The target was a DUF3219 domain-containing protein from Paenibacillus.

Target sequence: MTHSDTPVLIRLGDLEIQATQYEDKLFSPSGNSSEPERKWISFDFVITGGQEYHDVTTLLYHPTVEVQVPDRQLQFQAAVHNYFTSVPRLEKDSDTVDVHLELIETIPSNG

Starting minibinder: NHPPHTRYFIRLYPLPGGRRLFTMVDNEGNPGLMIVERIPGYPDLFRATFIAEGDVEEIIVSESELPYLMDRFMAFVDEYYERKRARQQ

The predicted pose of the binder on its target:
Amino acid sequence: MTHSDTPVLIRLGDLEIQATQYEDKLFSPSGNSSEPERKWISFDFVITGGQEYHDVTTLLYHPTVEVQVPDRQLQFQAAVHNYFTSVPRLEKDSDTVDVHLELIETIPSNG
Amino acid sequence: NHPPHTRYFIRLYPLPGGRRLFTMVDNEGNPGLMIVERIPGYPDLFRATFIAEGDVEEIIVSESELPYLMDRFMAFVDEYYERKRARQQ
């Protein structure tokens, strides 16, 4: 499902990511059409260096994060649904970490 | 004498109540777990619980310490299995 080799810019809070294998869709948690559908995004990216690794992992500890995908005209609050990676010991600034990340829109309670 | 190129495979599972479960497996198959939760009423404080087999460590970290939390988790798991190997010599 890749478009050409052009990366997709994703903003997670203040963090900017150049993503590959980018995909979005509307997700229905129960398959029930009476409940609101939620936006879902899935993508891969590469972290270079320890500072970027720290910035990315810090996002994972918070319940929600703001997602922006300007090329898709998407903006929503989301929770991390899936995250996995292999991590070398980051001994050099040139060391990289391959990351897979999935986020699902959260539906706030409207008072 | 642990190899300098040890890799970790890490995965996040969201848990109820806003908790985050991280699982870790090194390249020798050694598992570890970390559970992270924000402390209610203290938005800048997080509780992290590290688990490797029967060893459990709990720490409280601030928002400014979060960037280093994954490193501390990896160190905890590494230190546990290094001690286990040393006992088997």
């Amino acid at each position: 499902m890749t478009h050409s080799d052009t990366p997709v810019l994703i903003r997670l809070g203040d963090l900017e990511i150049q993503a590959t294998q980018y995909e979005d869709k509307l997700f229905s948690p129960s398959g029930n059409s009476s409940e609101p559908e939620r936006k879902w995004i899935s993508f891969d990216f590469v972290i270079t260096g320890g500072q970027e690794y720290h910035d990315v992992t810090t996002l994972l500890y918070h319940p929600t994060v703001e997602v922006q995908v300007p090329d898709r005209q998407l903006q929503f609050q989301a929770a991390v649904h899936n995250y996995f990676t292999s991590v070398p010991r980051l001994e050099k600034d040139s060391d990289t970490v391959d990351v897979h990340l999935e986020l699902i829109e959260t539906i706030p309670s409207n008072g | 004498n642990h190899p300098p190129h040890t890799r970790y495979f890490i995965r996040l599972y969201p848990l109820p109540g806003g908790r985050r479960l991280f699982t870790m497996v090194d390249n020798e198959g050694n598992p570890g777990l970390m559970i992270v939760e924000r402390i209610p009423g203290y938005p800048d404080l997080f509780r992290a619980t590290f688990i490797a087999e029967g060893d459990v460590e709990e720490i409280i970290v601030s928002e400014s310490e979060l960037p280093y939390l994954m490193d501390r988790f990896m160190a905890f798991v590494d230190e546990y299995y290094e001690r286990k190997r040393a006992r088997q010599q």

Every structure and binding outcome here came from prediction, and none was measured.

## Candidate 1: R11K and L66Q

We began with R11K and L66Q, which were predicted to fall far short of the reference, our best design so far. The binder's Arg11, on its first strand, had hydrogen-bonded to target Asn82 and rested on Phe84. Its helical Leu66 had packed against target Thr58 and Tyr61. With lysine and glutamine there, no reliable complex emerged, and we could not separate their effects.

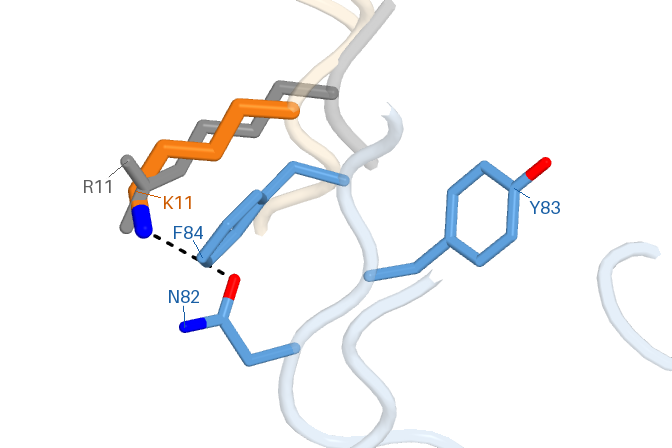
R11K near target Asn82, Tyr83 and Phe84, with the old side chain gray, the new one orange and target residues blue. Throughout, dashed lines are the polar contacts of just the one model drawn; the text follows the consensus of the predictions, so the two can differ.

## Candidate 2: F22N

For the F22N variant, predicted affinity fell sharply. Phe22, on the binder's second strand, had lain against target Leu60 and Tyr61. A small, polar asparagine presumably could not cover that hydrophobic patch, and the binder found no convincing placement.

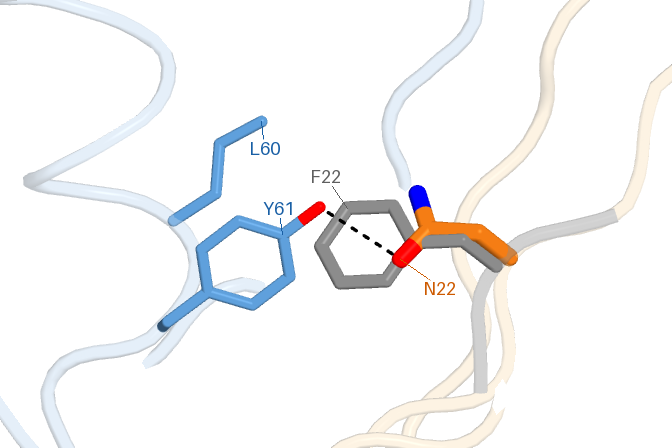
F22N near target Leu60 and Tyr61.

## Candidate 3: R11L and L66F

R11L with L66F severely undermined the modelled interaction. Leucine could not supply the side-chain hydrogen bond to target Asn82, and phenylalanine may have crowded target Thr58 and Tyr61. Without a dependable structure, both explanations remained guesses.

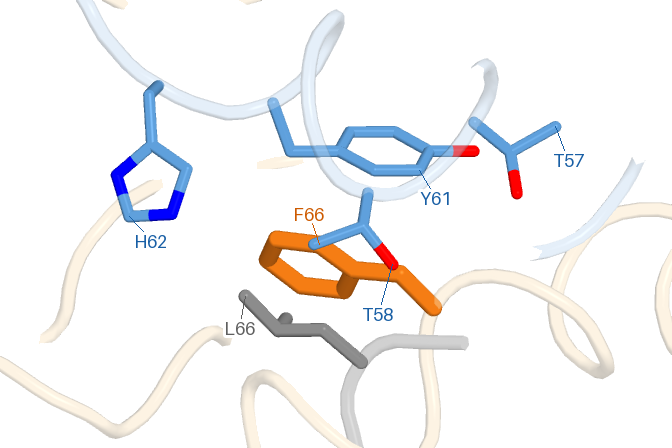
L66F near target Thr57, Thr58, Tyr61 and His62.

## Candidate 4: I10E and L69Y

With the binder carrying I10E and L69Y, affinity was expected to drop steeply. Its Ile10 had paired backbone to backbone with target Thr85, while helical Leu69 touched target Tyr61. A charge in largely hydrophobic surroundings, or the bulkier ring, might explain why no clear binding mode remained.

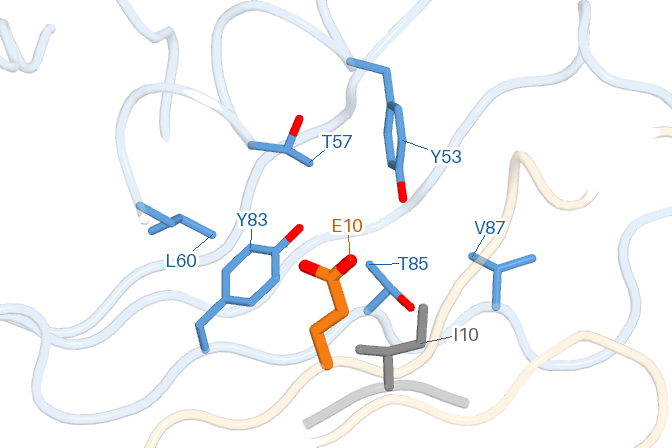
I10E near target Tyr53, Thr57, Leu60, Tyr83, Thr85 and Val87.

## Candidate 5: Y68R and D78Q

Y68R and D78Q, both on the binder's helix, roughly matched the reference in the prediction. Arginine only grazed target His54, where tyrosine had packed, and glutamine gave up the salt bridge to target Arg89. Apparently neither contact was essential, but without a gain we kept the reference.

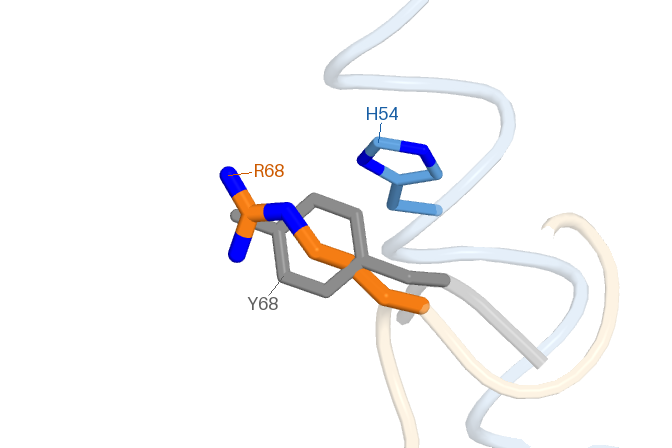
Y68R beside target His54.

## Candidate 6: F9L and L69F

For the F9L and L69F variant, computed affinity fell. On the binder's first strand, Phe9 had covered target Phe84 and Ser86, whereas leucine reached only Ser86. Binder Phe69 still met target Tyr61, and binder Arg7 gained a hydrogen bond to target Thr96's backbone. Losing aromatic packing may have hurt, though neither edit was tried alone.

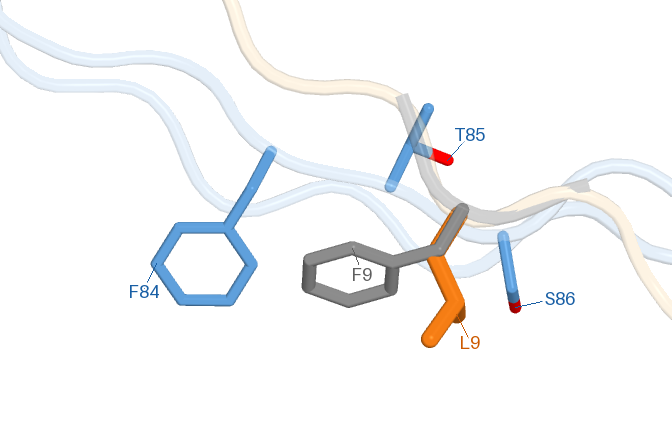
F9L near target Phe84, Thr85 and Ser86.

## Candidate 7: T6Q

Thanks to T6Q, the modelled interaction was reinforced. In the loop before the binder's first strand, Thr6 had made a backbone hydrogen bond with target Arg89. Glutamine kept that bond and also packed against the arginine, plausibly through its longer reach. This became the reference.

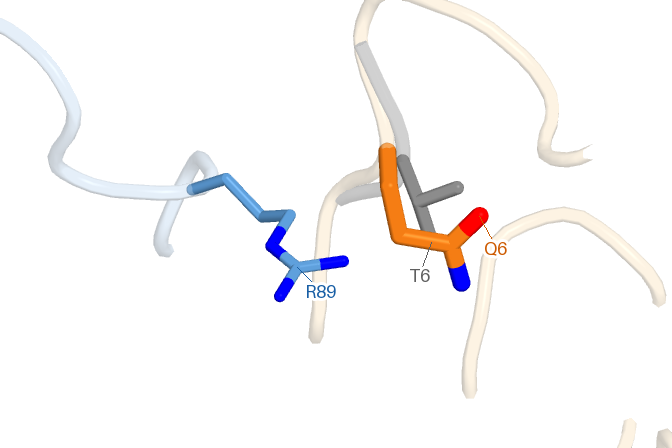
T6Q beside target Arg89.

## Candidate 8: L12A

With L12A in the binder's first strand, affinity was expected to fall. Leucine had packed against target Leu60, Val80 and Tyr83. Alanine kept the backbone pairing and packing with Tyr83 but missed the other two, suggesting that this hydrophobic corner needed more than a methyl group.

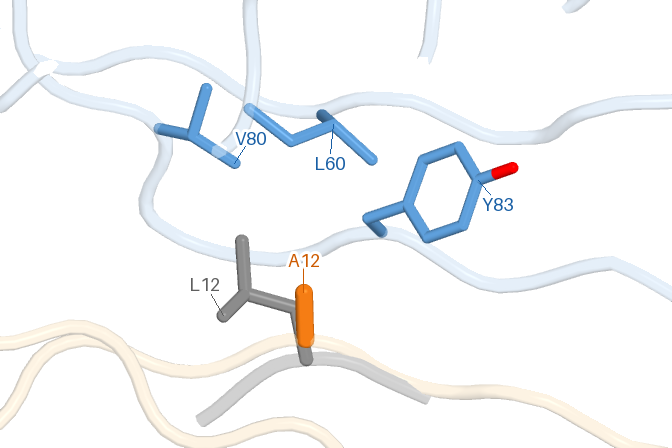
L12A near target Leu60, Val80 and Tyr83.

## Candidate 9: R11P and F46Y

R11P and F46Y were predicted to underperform the reference badly, yielding no trustworthy complex. Binder Arg11 had rested on target Phe84, and Phe46, on the binder's fourth strand, on target Tyr61 and His62. Proline lacks an amide hydrogen and tends to disrupt strands, making it the likelier cause, though tyrosine's added hydroxyl could have contributed.

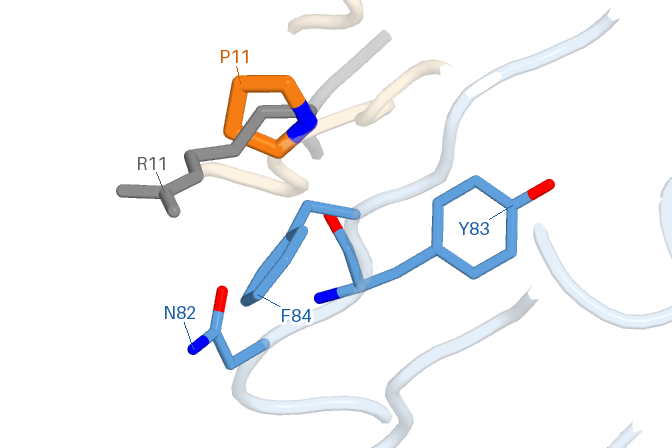
R11P, laid onto the earlier design's pose, near target Asn82, Tyr83 and Phe84.

## Candidate 10: L69I

For the L69I variant, predicted affinity declined. Isoleucine touched target Tyr61 just as leucine had. Around that same tyrosine, binder Phe46 lost its packing and binder Arg20 gained some. Perhaps branching close to the helix backbone disturbed the local fit.

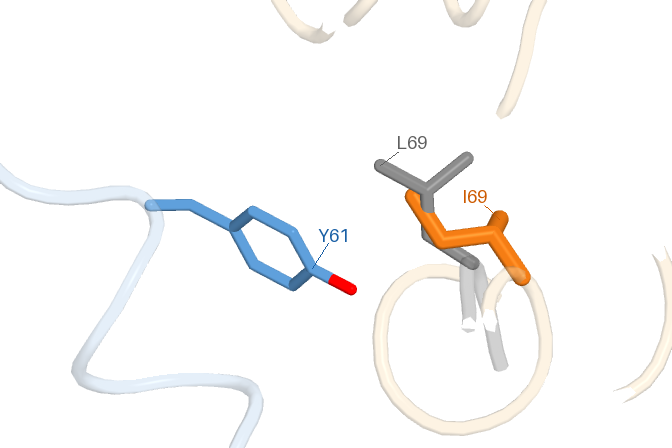
L69I beside target Tyr61.

## Candidate 11: A52V

Owing to A52V, the computed interaction weakened. Neither alanine nor valine at this spot on the binder's fourth strand made a lasting contact with the target, so the contacts offered no explanation.

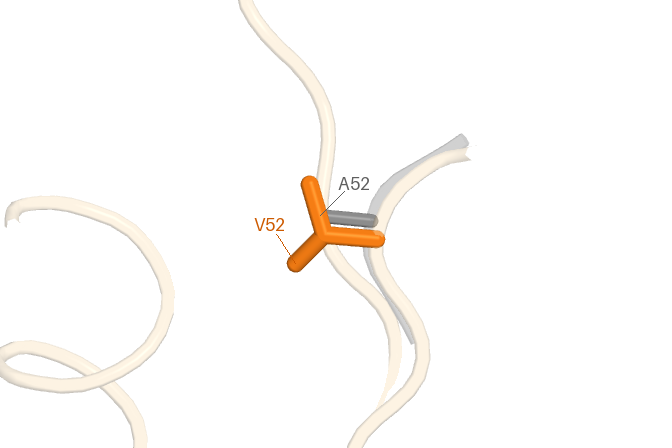
A52V, with no target residue close enough to draw.

## Candidate 12: Y8W and I10A

With Y8W and I10A in the binder's first strand, affinity was expected to plunge. Tyr8 had paired with target Val87's backbone, while tryptophan lay instead against target Phe84, Thr85 and Ser86. Binder Ala10 kept the bond to Thr85, but binder Phe9 now met target Val87 and Pro88, and binder Arg7 and Arg20 lost hydrogen bonds. The strand seemed to have been rearranged.

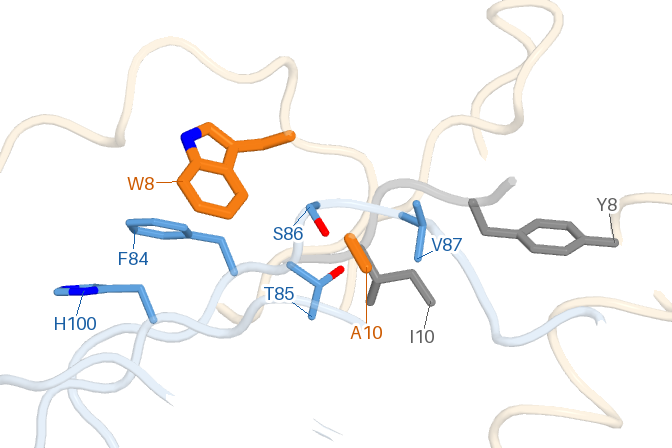
Y8W and I10A near target Phe84, Thr85, Ser86, Val87 and His100, with the old binder laid onto the new pose.

## Candidate 13: Y8Q and P67A

Y8Q and P67A trailed the reference in the prediction. Binder Gln8 lost the pairing with target Val87 and touched Phe84, while binder Phe9 paired with target Thr85, suggesting a shifted strand. On the binder's helix, Ala67 kept proline's packing on target His54 and added a backbone hydrogen bond to it, evidently too little to compensate.

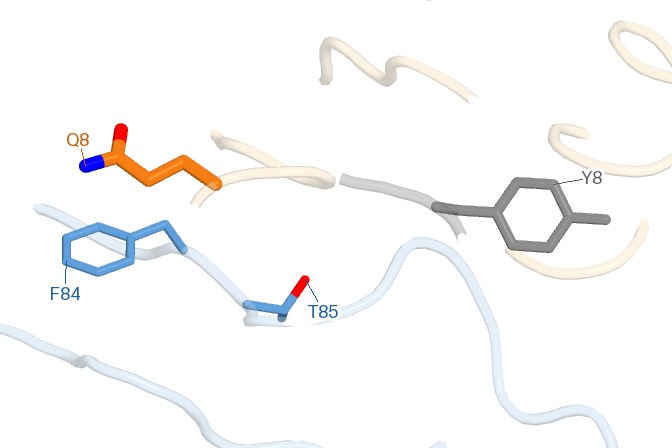
Y8Q near target Phe84 and Thr85, with the old binder laid onto the new pose.

## Candidate 14: I10V

For the I10V variant, modelled affinity fell. Valine preserved the backbone bond to target Thr85 and even touched Tyr83, while binder Phe46 lost its packing on target Tyr61. The contacts explained little, though isoleucine's extra carbon may have filled the space better.

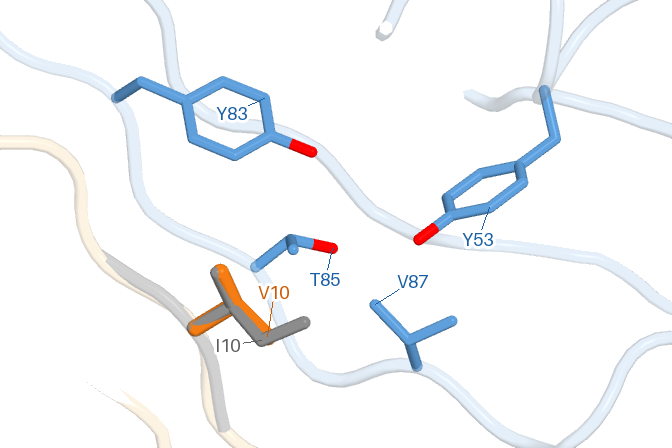
I10V near target Tyr53, Tyr83, Thr85 and Val87.

## Candidate 15: R38L and A75D

Together, R38L and A75D strengthened the predicted interaction. Leu38, on the binder's third strand, gave up arginine's contact with target Pro63. On its helix, Asp75 formed a salt bridge with target Arg89 where alanine had made no regular contact, and binder Met74 moved from target Val87 to Arg89. The new charge pair was a plausible cause, but it was never isolated. Both edits entered the reference.

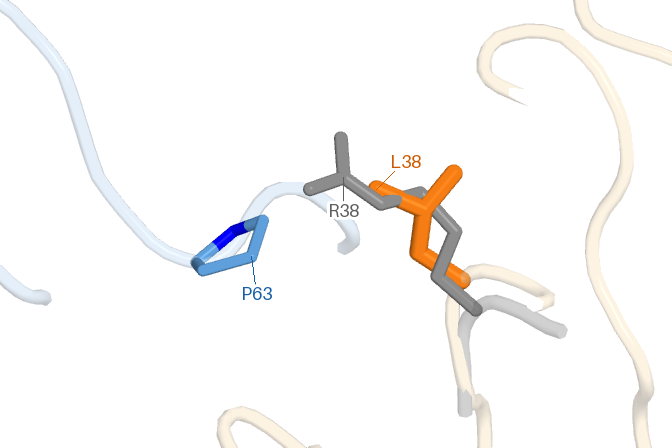
R38L beside target Pro63.

## Candidate 16: F9W and P14I

With F9W and P14I in the binder's first strand, affinity was expected to rise. In the reference, Phe9 touched only target Ser86, whereas tryptophan spanned Ser86 and Phe84. Binder Ile14, like the proline before it, merely brushed target Val80. Binder Met70 and Met74 also regained target Thr57 and Val87, respectively. The broader ring may have helped, but the credit belonged to the pair, and we carried both forward.

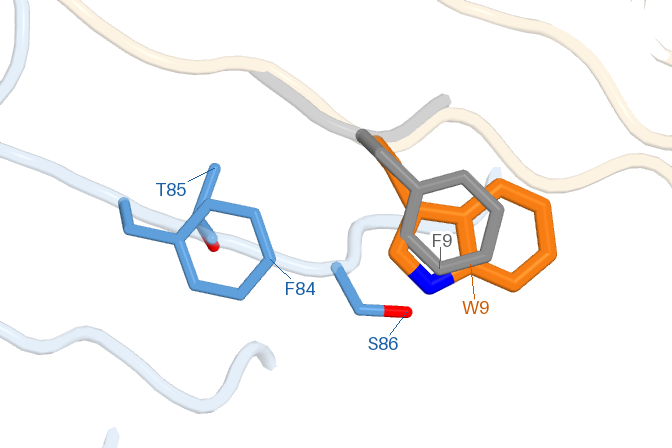
F9W near target Phe84, Thr85 and Ser86.

## Candidate 17: Y8R

Y8R was predicted to underperform the reference. Binder Tyr8 had paired with target Val87, and had both hydrogen-bonded to and packed against target Arg89. Arginine lost all this, touched target Pro88 and brought a like charge near Arg89. Repulsion may have added to the cost, but all three variants at this position lost the Val87 pairing, suggesting that tyrosine helped seat the strand.

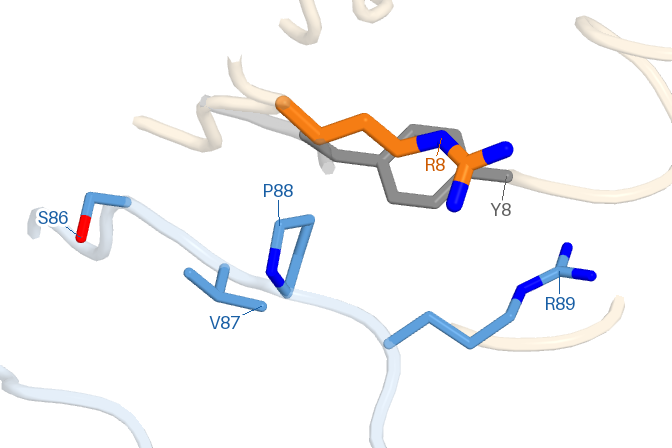
Y8R near target Ser86, Val87, Pro88 and Arg89.

## Candidate 18: P3R and L69P

For the P3R and L69P variant, computed affinity dropped heavily. Position 3, in the binder's opening loop, held no contact before or after. Binder Pro69 lost touch with target Tyr61, as did binder Phe46, and binder Tyr68 left target His54. A proline distorting the helix was the likelier explanation.

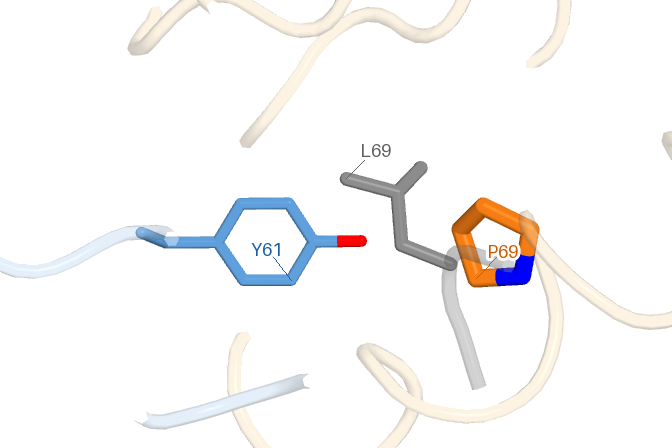
L69P beside target Tyr61.

## Candidate 19: I10G and L12V

I10G with L12V greatly undermined the modelled interaction, leaving no credible complex. Binder Ile10 and Leu12 had paired with target Thr85 and Tyr83, with Leu12 also packing on Val80 and Tyr83. Flexible glycine and shorter valine probably loosened the strand and thinned its hydrophobic face.

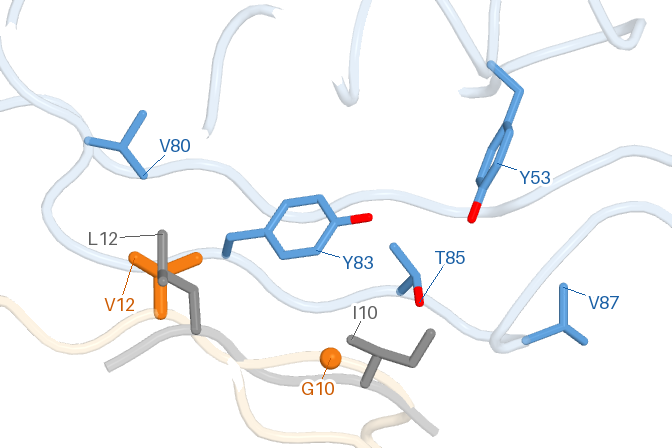
I10G and L12V near target Tyr53, Val80, Tyr83, Thr85 and Val87.

## What the predictions favored

The best design was candidate 16, carrying T6Q, F9W, P14I, R38L and A75D. It was predicted to bind far better than the start, with a confidently modelled interface, although its Gln6 no longer showed a steady target contact.

Final sequence: NHPPHQRYWIRLYILPGGRRLFTMVDNEGNPGLMIVELIPGYPDLFRATFIAEGDVEEIIVSESELPYLMDRFMDFVDEYYERKRARQQ

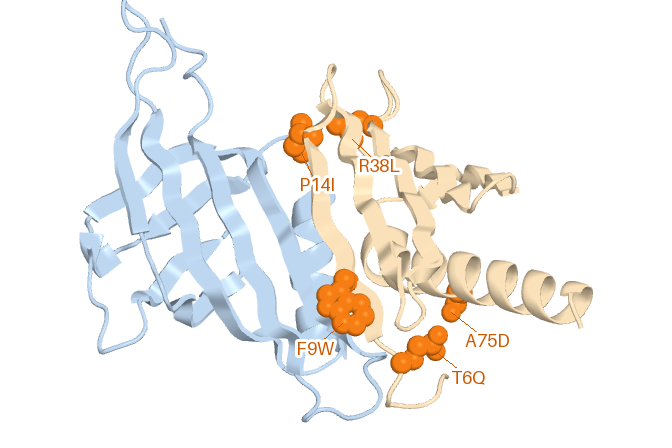
The final complex, with the target pale blue, the binder pale orange and side chains differing from the start as orange spheres.

So what did this target want? The predictions favored a binder strand whose Tyr8, Ile10 and Leu12 paired with target Val87, Thr85 and Tyr83. Those bonds used the backbone, yet the side chains mattered, since even single replacements at each position fared worse. Between them, the favored design placed a broad aromatic at position 9 over target Phe84 and Ser86, and Arg11 within reach of target Asn82.

Around target Tyr61, the predictions favored a hydrophobic cluster of binder Phe22, Phe46, Leu66 and Leu69, with the clearest evidence for Phe22 and Leu69. Near target Arg89, the best design offered acidic side chains at binder positions 75 and 78, although the latter had seemed dispensable earlier.

The binder changes to avoid, by these predictions, were smaller side chains at 10 and 12, a small polar residue at 22, a positive charge at 8, and probably proline within the pairing strand or in mid-helix.